# Reshaping a nanobody against a DUF721 protein

The target is a DUF721 domain-containing protein from a Saprospiraceae bacterium, possibly just one domain of it.

Target sequence: MKKNNEQKLNEILAEFKNQKQLKSNLIKKDIMQAWENIFGDFIKSYTLELRYIDNTVIVKLNSSSLKKELMMNRQKILDQLRQRLPELKIHDIEIR

The binder is a nanobody, starting from this sequence: EVQLVESGGGLVQAGGSLRLSCVASGITIGDSILAWYRQPPGNERDWVATILGRVTFYADSVKGRFTVSRDNAKNTLYLQMNSLEPEDTATYYCWDADYNIWGQGTLVTVSS

Computed backbone of the complex, before any changes:
């Protein structure tokens, strides 16, 4: 069957979206691995969510004492993330 | 020159206690993120405990029995292990996350 131009365009757009989602997932995985390397693997069970939006790493934690301690050391953590993932050009970290 | 050295391991009966020490040289452990890991015979290395600033975290399997602490004046990390079980048998390693260095390990054997 011969595809029309609209069907071909829709297929190209769908593949572009798949590539963008795959890249986003790989970036999240790399950041999570760096996060675990900074703190050790214990941090995984305390990390509810990790997102990367607008060159900002957003981490949601399930412990108020851990949040407080990490917020006090926010710049050191940001520097460690930048050192480990220089290609991402991380601008900021938010600890929630 | 830069090293972590564990000590205090040995053979102990179930229900007993041991205190492990990890002395740092060539670095200052002051504000480092510090952890204890253990590797049971024939198994992967497992996380045991972490001290980060003033807060401590423990694996579920050791919670309530083990206590991690730090003496900055002695540049030493400690692990107090109480109510030891045969499942605690392992080589115990200290880790300084900031410098990414490990000690050589100290063997703990808990007999039933």
């Amino acid at each position: 069957m011969k595809k029309n131009n609209e069907q071909k365009l829709n297929e190209i757009l769908a593949e572009f979206k798949n590539q963008k989602q795959l890249k986003s997932n790989l970036i999240k995985k790399d950041i999570m691995q760096a996060w675990e390397n900074i703190f050790g693997d214990f941090i995984k069970s305390y990390t509810l969510e990790l997102r990367y939006i607008d060159n900002t790493v957003i981490v949601k934690l399930n412990s108020s004492s851990l949040k407080k301690e990490l917020m006090m050391n926010r710049q050191k953590i940001l520097d460690q993330l930048r050192q480990r993932l220089p290609e991402l050009k991380i601008h900021d970290i938010e600890i929630r | 020159e830069v090293q972590l050295v564990e000590s205090g391991g040995g053979l102990v009966q179930a229900g007993g206690s041991l205190r492990l020490s990890c002395v740092a040289s060539g670095i200052t452990i002051g504000d480092s993120i510090l952890a204890w890991y253990r590797q049971p015979p024939g198994n992967e290395r497992d996380w045991v405990a972490t001290i980060l600033g003033r807060v401590t975290f423990y694996a579920d399997s050791v919670k309530g029995r083990f206590t991690v602490s730090r003496d900055n004046a002695k540049n030493t990390l400690y692990l107090q292990m109480n109510s030891l079980e045969p499942e605690d048998t392992a080589t115990y390693y200290c880790w300084d996350a900031d410098y990414n260095i490990w000690g050589q390990g100290t063997l703990v054997t808990v007999s039933s």

The site is mostly helical, with hydrophobic target residues (Phe39, Phe42, Tyr46, Leu66, Leu70) and charged ones (Asp41, Glu69, Lys76). Numbering runs sequentially along each chain, without an antibody scheme. Nothing here is measured: structures and binding effects are all computational predictions. Each round is compared with the reference, the best design so far.

## Round 1: L52T

How does L52T alter the way the binder recognises the target?

Result: Predicted recognition worsens greatly. The binder's Leu52, in CDR2, lies against target Phe39, Glu69 and Leu70. With threonine, no reliable binding arrangement emerges, perhaps because a shorter, polar side chain covers this largely hydrophobic patch poorly. Leucine stays.

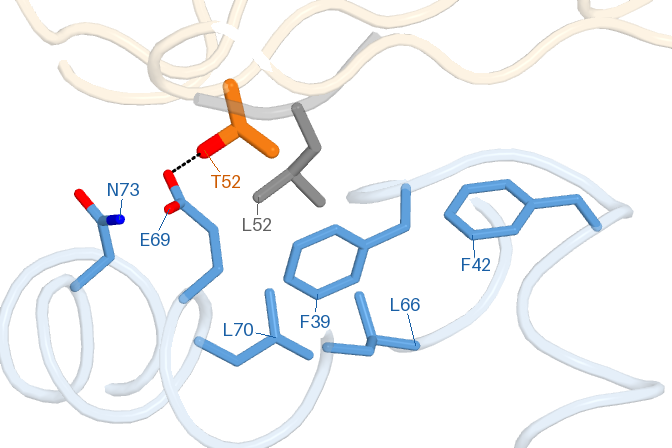
L52T near target Phe39, Glu69 and Leu70, with the old side chain gray, the new one orange and target residues blue. Here and below, any dashes link polar atoms that lie close in one sampled model; a bond that most other predictions lack is treated as absent in the text.

## Round 2: I33K/F57Y

What is I33K/F57Y likely to do to binding?

Result: Likely diminish it. The binder's Ile33 (CDR1) touches target Phe39, while its Phe57 (CDR2) meets Phe42, Tyr46 and Leu66. The variant's placement is uncertain. Either a charge or a hydroxyl could be costly in these hydrophobic surroundings, and neither is kept.

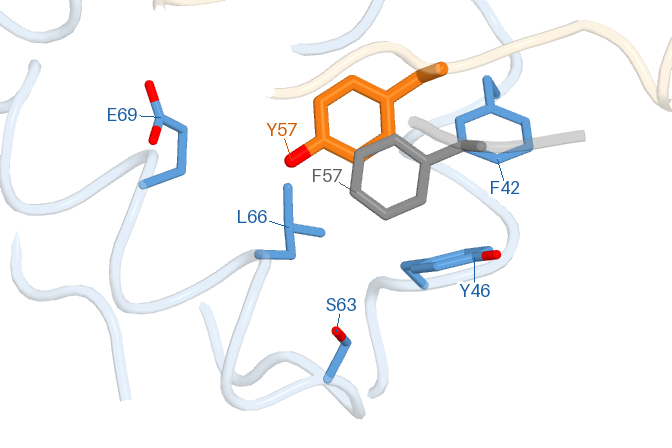
F57Y near target Phe42, Tyr46 and Leu66.

## Round 3: L52F/R54E

How does L52F/R54E alter the interaction between binder and target?

Result: The modelled interaction is enhanced. The binder's Phe52 keeps leucine's partners and adds target Leu66 and Asn73. Neighbouring position 54 only grazes target Glu69, before and after. Broader coverage by the ring is a plausible cause, though the changes are not separated. Both enter the reference.

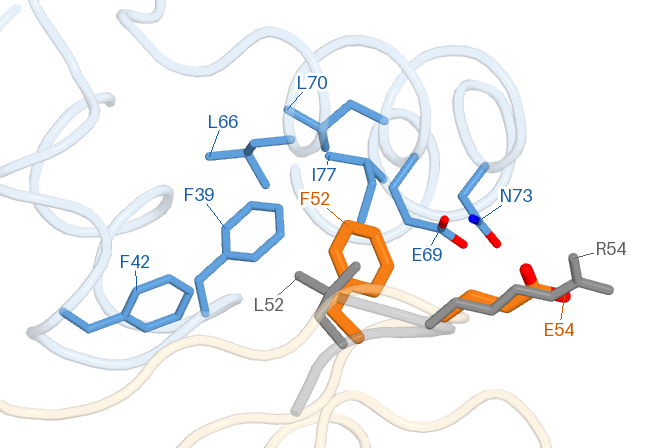
L52F/R54E near target Phe39, Leu66, Glu69, Leu70 and Asn73.

## Round 4: D31N/T56A

Does D31N/T56A render the binder less effective at binding?

Result: No, it is predicted to be more effective. Binder position 31 (CDR1) keeps its backbone hydrogen bond to target Lys76, and position 56 (CDR2) has no lasting contact either way. The binder's Glu54 gains a backbone hydrogen bond to target Glu69, suggesting an indirect effect on the loop. Both changes are carried forward.

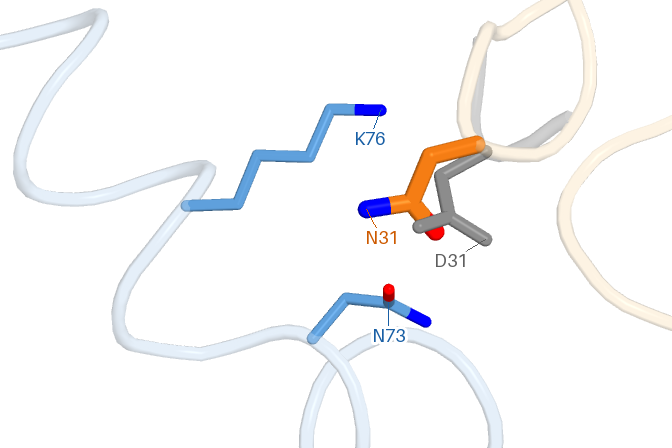
D31N near target Asn73 and Lys76.

## Round 5: V55Y

Does V55Y raise, lower or preserve binding?

Result: It sharply lowers predicted binding. The binder's Val55 (CDR2) rests against target Ser65 and Glu69. With tyrosine the complex cannot be modelled with confidence, possibly because the ring needs more room than this spot offers. The change is dropped.

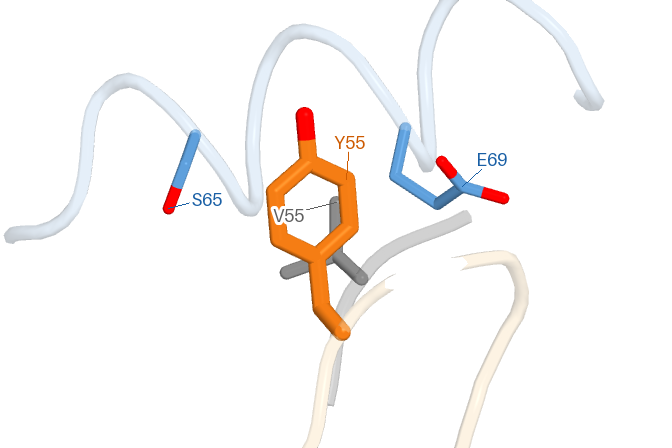
V55Y near target Ser65 and Glu69.

## Round 6: A97N

How does A97N alter recognition of the target?

Result: Predicted recognition becomes much worse. The binder's Ala97 (CDR3) only brushes target Ile38, whereas asparagine hydrogen-bonds to its backbone. The binder's framework Tyr37 also gains a bond to the backbone of target Asp41, but Glu54 loses its bond to Glu69. These contacts do not explain so large a drop. Alanine remains.

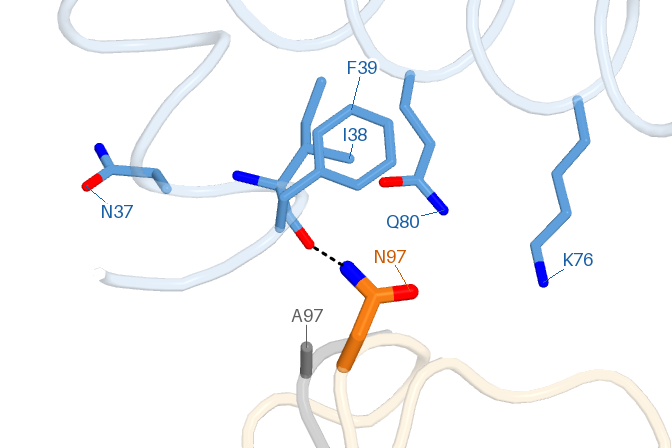
A97N near target Asn37, Ile38 and Phe39.

## Round 7: N31R/D98V

What is N31R/D98V likely to do to binding?

Result: Likely diminish it severely. Both binder positions engage target Lys76, Asn31 through a backbone hydrogen bond and Asp98 (CDR3) through a salt bridge. The variant finds no dependable placement. Removing an acid and adding a positive charge near lysine could each hurt. The reference stands.

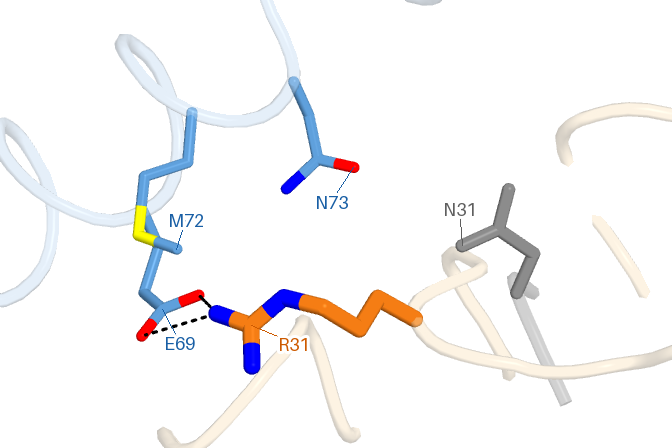
N31R near target Glu69, Met72 and Asn73.

## Round 8: S32P/D98E

How does S32P/D98E alter the interaction?

Result: The computed interaction is diminished. The binder's Ser32 (CDR1) skims target Lys76, while proline makes no consistent contact. Glu98 merely grazes target Gln80, and both the salt bridge and Asn31's bond to Lys76 disappear. Proline's rigidity or the longer acid may be responsible. Neither is retained.

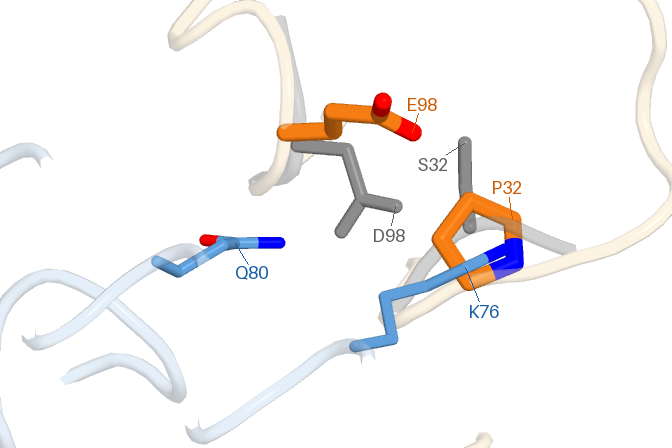
S32P/D98E near target Lys76 and Gln80.

## Round 9: S32K

Does S32K render the binder less effective?

Result: Yes, far less effective in the prediction. Lysine loses serine's slight touch on target Lys76, and the binder's backbone hydrogen bonds from Asn31 to Lys76 and Glu54 to Glu69 both vanish. Repulsion between the lysines may unsettle the loop. Serine stays.

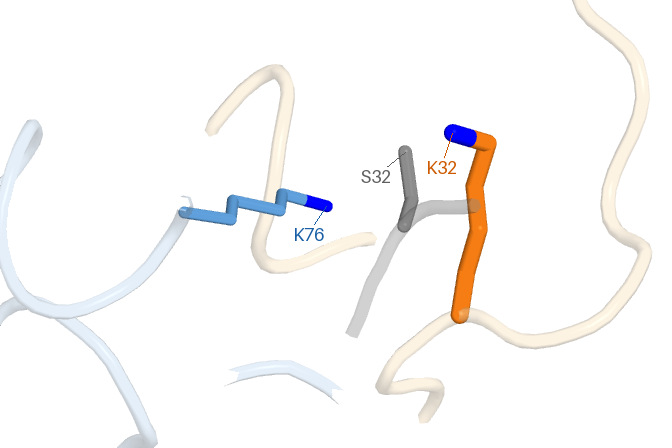
S32K near target Lys76.

## Round 10: I33L/F57I

Does I33L/F57I raise, lower or preserve binding?

Result: It lowers expected binding substantially. The binder's Ile33 now contacts target Ile38 and Phe39, and Phe57 still meets Phe42, Tyr46 and Leu66. Both replacements are hydrophobic, yet no trustworthy complex results, suggesting that shape matters at one or both positions. The pair is discarded.

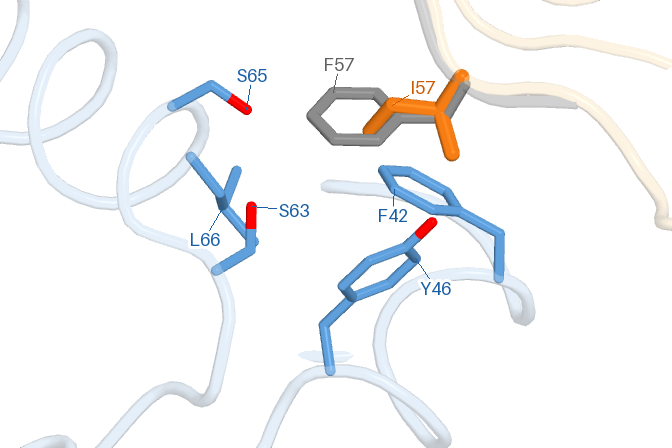
F57I, laid onto the earlier design's pose, near target Phe42, Tyr46 and Leu66.

## Round 11: I33F

How does I33F alter recognition?

Result: Modelled recognition worsens markedly. The binder's Phe33 keeps target Phe39 but trades Ile38 for Asn73. Tyr37 gains a bond to the backbone of target Asp41, while Glu54 loses its bond to Glu69 and Val55 leaves Ser65. The larger ring may push the binder out of register, and it is not adopted.

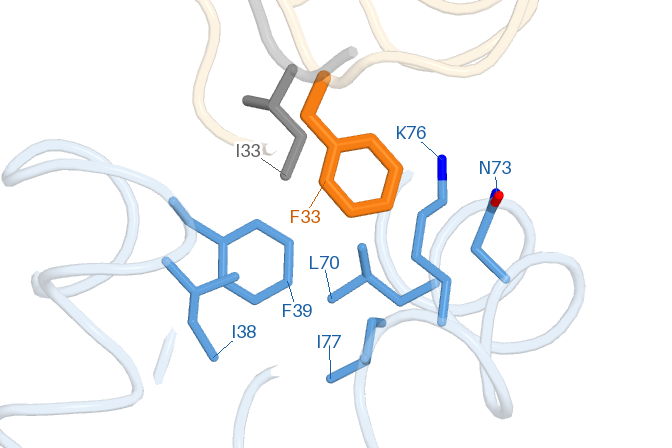
I33F near target Ile38, Phe39 and Asn73.

## Round 12: G53D/F57N

What is G53D/F57N likely to do to binding?

Result: Likely diminish it greatly. The binder's Gly53 (CDR2) just touches target Glu69, so aspartate could bring repulsion. Asparagine at 57 removes the ring that meets target Phe42, Tyr46 and Leu66. Either could be why no convincing complex forms. The reference is unchanged.

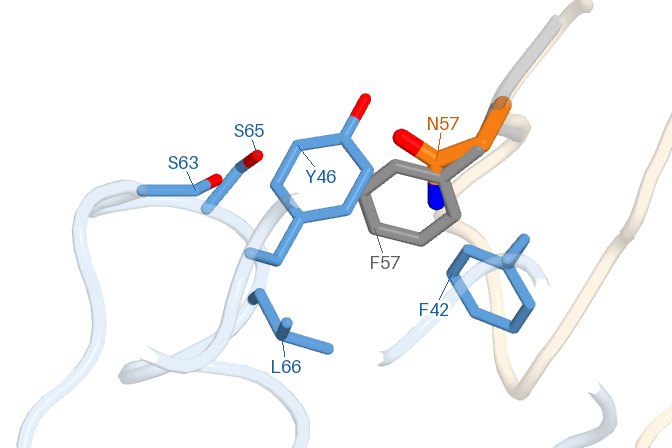
F57N, laid onto the earlier design's pose, near target Phe42, Tyr46 and Leu66.

## Round 13: I33L/D98E

How does I33L/D98E alter the interaction?

Result: The predicted interaction is strongly diminished. The binder's Leu33 keeps target Phe39 but exchanges Ile38 for Phe42, and Glu54's bond to Glu69 is lost. This time Glu98 lies against target Lys76 and keeps the salt bridge, so that bridge alone appears insufficient. Both changes are set aside.

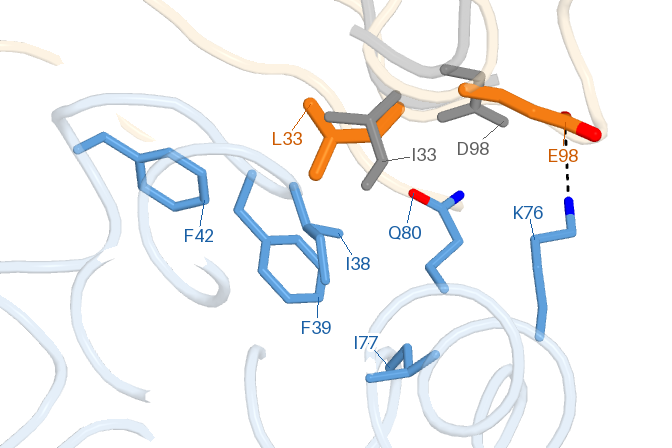
I33L/D98E near target Ile38, Phe39, Phe42 and Lys76.

## Round 14: S32Y/F52G

Does S32Y/F52G render the binder less effective?

Result: Yes, it is computed to be much less effective. The binder's Tyr32 reaches target Phe39, Asn73 and Lys76 and hydrogen-bonds to Gln80. Tyr37 and Gly53 gain bonds to target Asp41 and Glu69 respectively, while Asn31 loses its bond to Lys76. Gly52, however, hardly reaches even Glu69. The gains probably cannot replace the lost ring, though neither change is isolated. The reference holds.

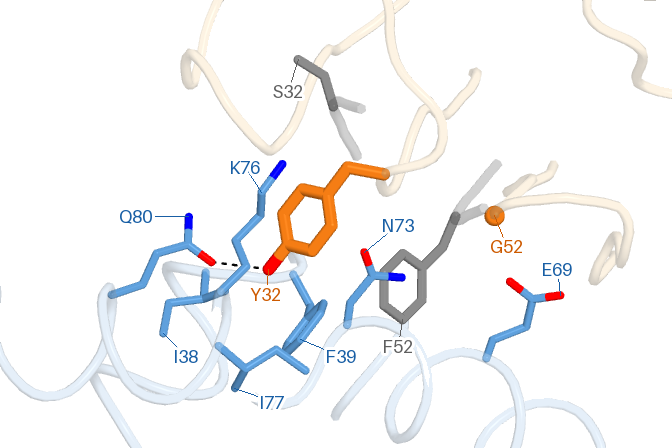
S32Y/F52G near target Phe39, Glu69, Asn73, Lys76 and Gln80.

## Round 15: V55A

Does V55A raise, lower or preserve binding?

Result: It raises predicted binding. The binder's Ala55 keeps valine's contact with target Ser65 and gives up Glu69. Together with the tyrosine result, this suggests a tight spot where a small side chain lets CDR2 settle. Alanine joins the reference.

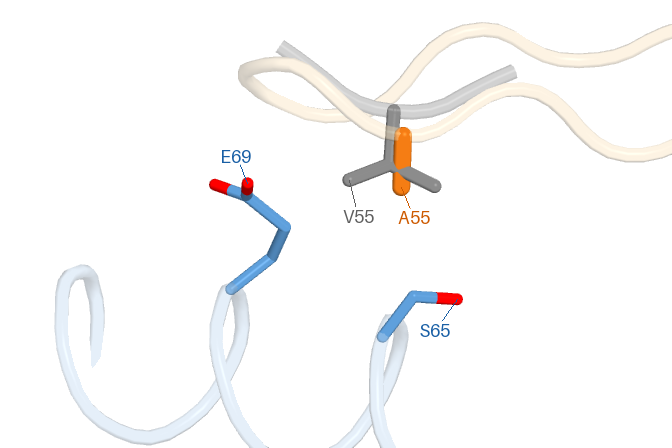
V55A near target Ser65 and Glu69.

## Round 16: I33T

How does I33T alter recognition?

Result: Recognition is predicted to worsen considerably. The binder's Thr33 loses target Ile38 and scarcely touches Phe39, and Ala55 leaves Ser65. Threonine branches like isoleucine but is smaller and polar. Since phenylalanine also fares badly, the position seems to need both hydrophobicity and a close fit. Isoleucine stays.

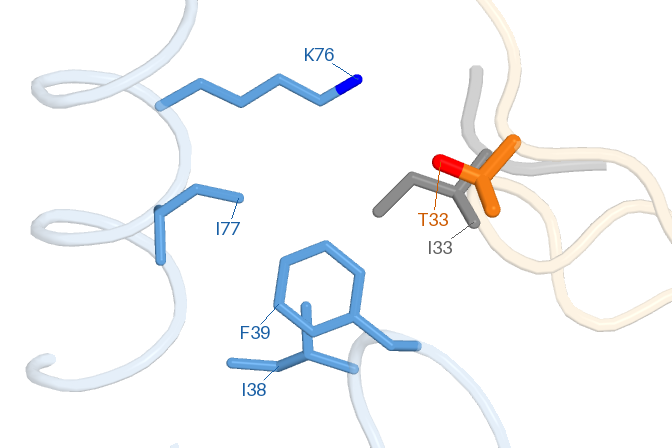
I33T near target Ile38 and Phe39.

## Round 17: Y58E

What is Y58E likely to do to binding?

Result: Likely little or nothing. Neither tyrosine nor glutamate at binder position 58, in CDR2, makes sustained contact with the target, which probably explains the tolerance. The reference keeps tyrosine.

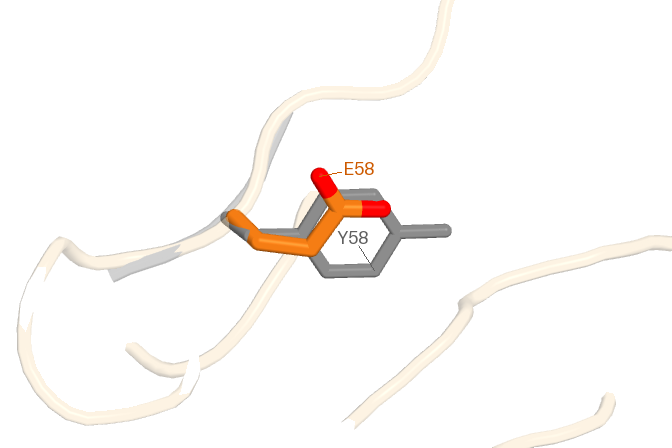
Y58E, with no target residue close enough to be drawn.

## Round 18: W95Q

How does W95Q alter the interaction?

Result: The modelled interaction is greatly diminished. The binder's Trp95 (CDR3) covers target Phe39 and Gly40, whereas glutamine only brushes Asn37. Ala55 also leaves Ser65. Asp98 gains packing against target Lys76 and a backbone hydrogen bond to Gln80, apparently too little to replace the broad aromatic surface. Tryptophan is retained.

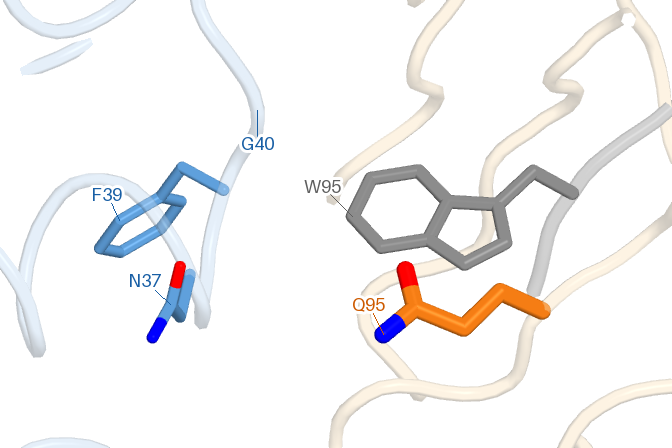
W95Q near target Asn37, Phe39 and Gly40.

## Round 19: D98R

Does D98R render the binder less effective?

Result: Yes, it is expected to be far less effective. Arginine forfeits the salt bridge to target Lys76 and finds no stable partner. The binder's Asn31 also loses Lys76, and Ala55 loses Ser65. Reversing the charge probably turns attraction into repulsion. Aspartate stays.

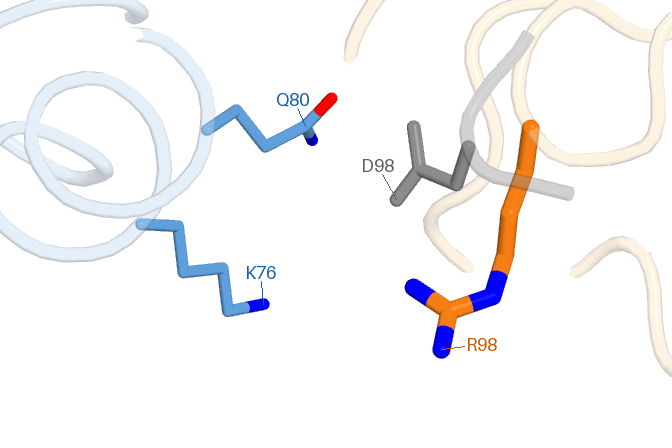
D98R near target Lys76 and Gln80.

## What this target wants

The best design is the reference from round 15, carrying D31N/L52F/R54E/V55A/T56A. It is predicted to bind far better than the start, with moderate confidence in its interface.

Final sequence: EVQLVESGGGLVQAGGSLRLSCVASGITIGNSILAWYRQPPGNERDWVATIFGEAAFYADSVKGRFTVSRDNAKNTLYLQMNSLEPEDTATYYCWDADYNIWGQGTLVTVSS

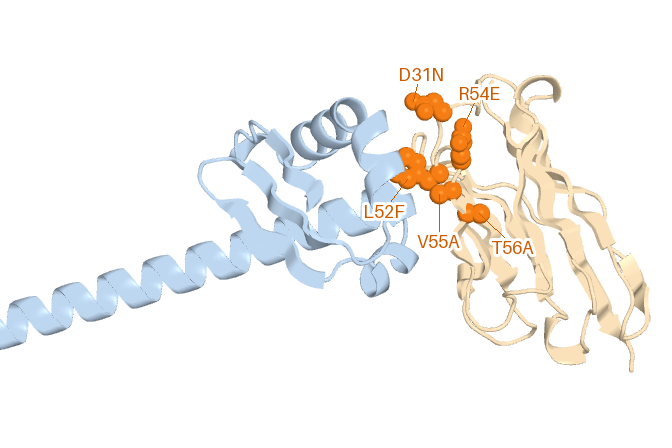
The whole final complex, target pale blue and binder pale orange, with side chains that differ from the start as orange spheres.

The predictions favor hydrophobic coverage of target Phe39 by the binder's Ile33, Phe52 and Trp95: a closely fitting branched chain at 33 and large hydrophobic side chains at 52 and 95. The binder's Phe57 covers target Phe42, Tyr46 and Leu66, and every variant replacing it fares worse, though always with a second change. The binder's Trp47 and Thr50, never varied, also meet Phe42.

Around this core, the predictions favor aspartate at binder position 98 to pair with target Lys76, and small side chains at 32, 55 and 97. The binder's Asn31 and Glu54 make backbone hydrogen bonds to target Lys76 and Glu69, and Tyr37 bonds to Asp41. Glu54's acid sits close to the like charge of Glu69, so it should not be assumed helpful in itself.

The models argue against positive charge near target Lys76, bulk at binder positions 33 and 55, and small or polar replacements in the hydrophobic core, even when new hydrogen bonds appear.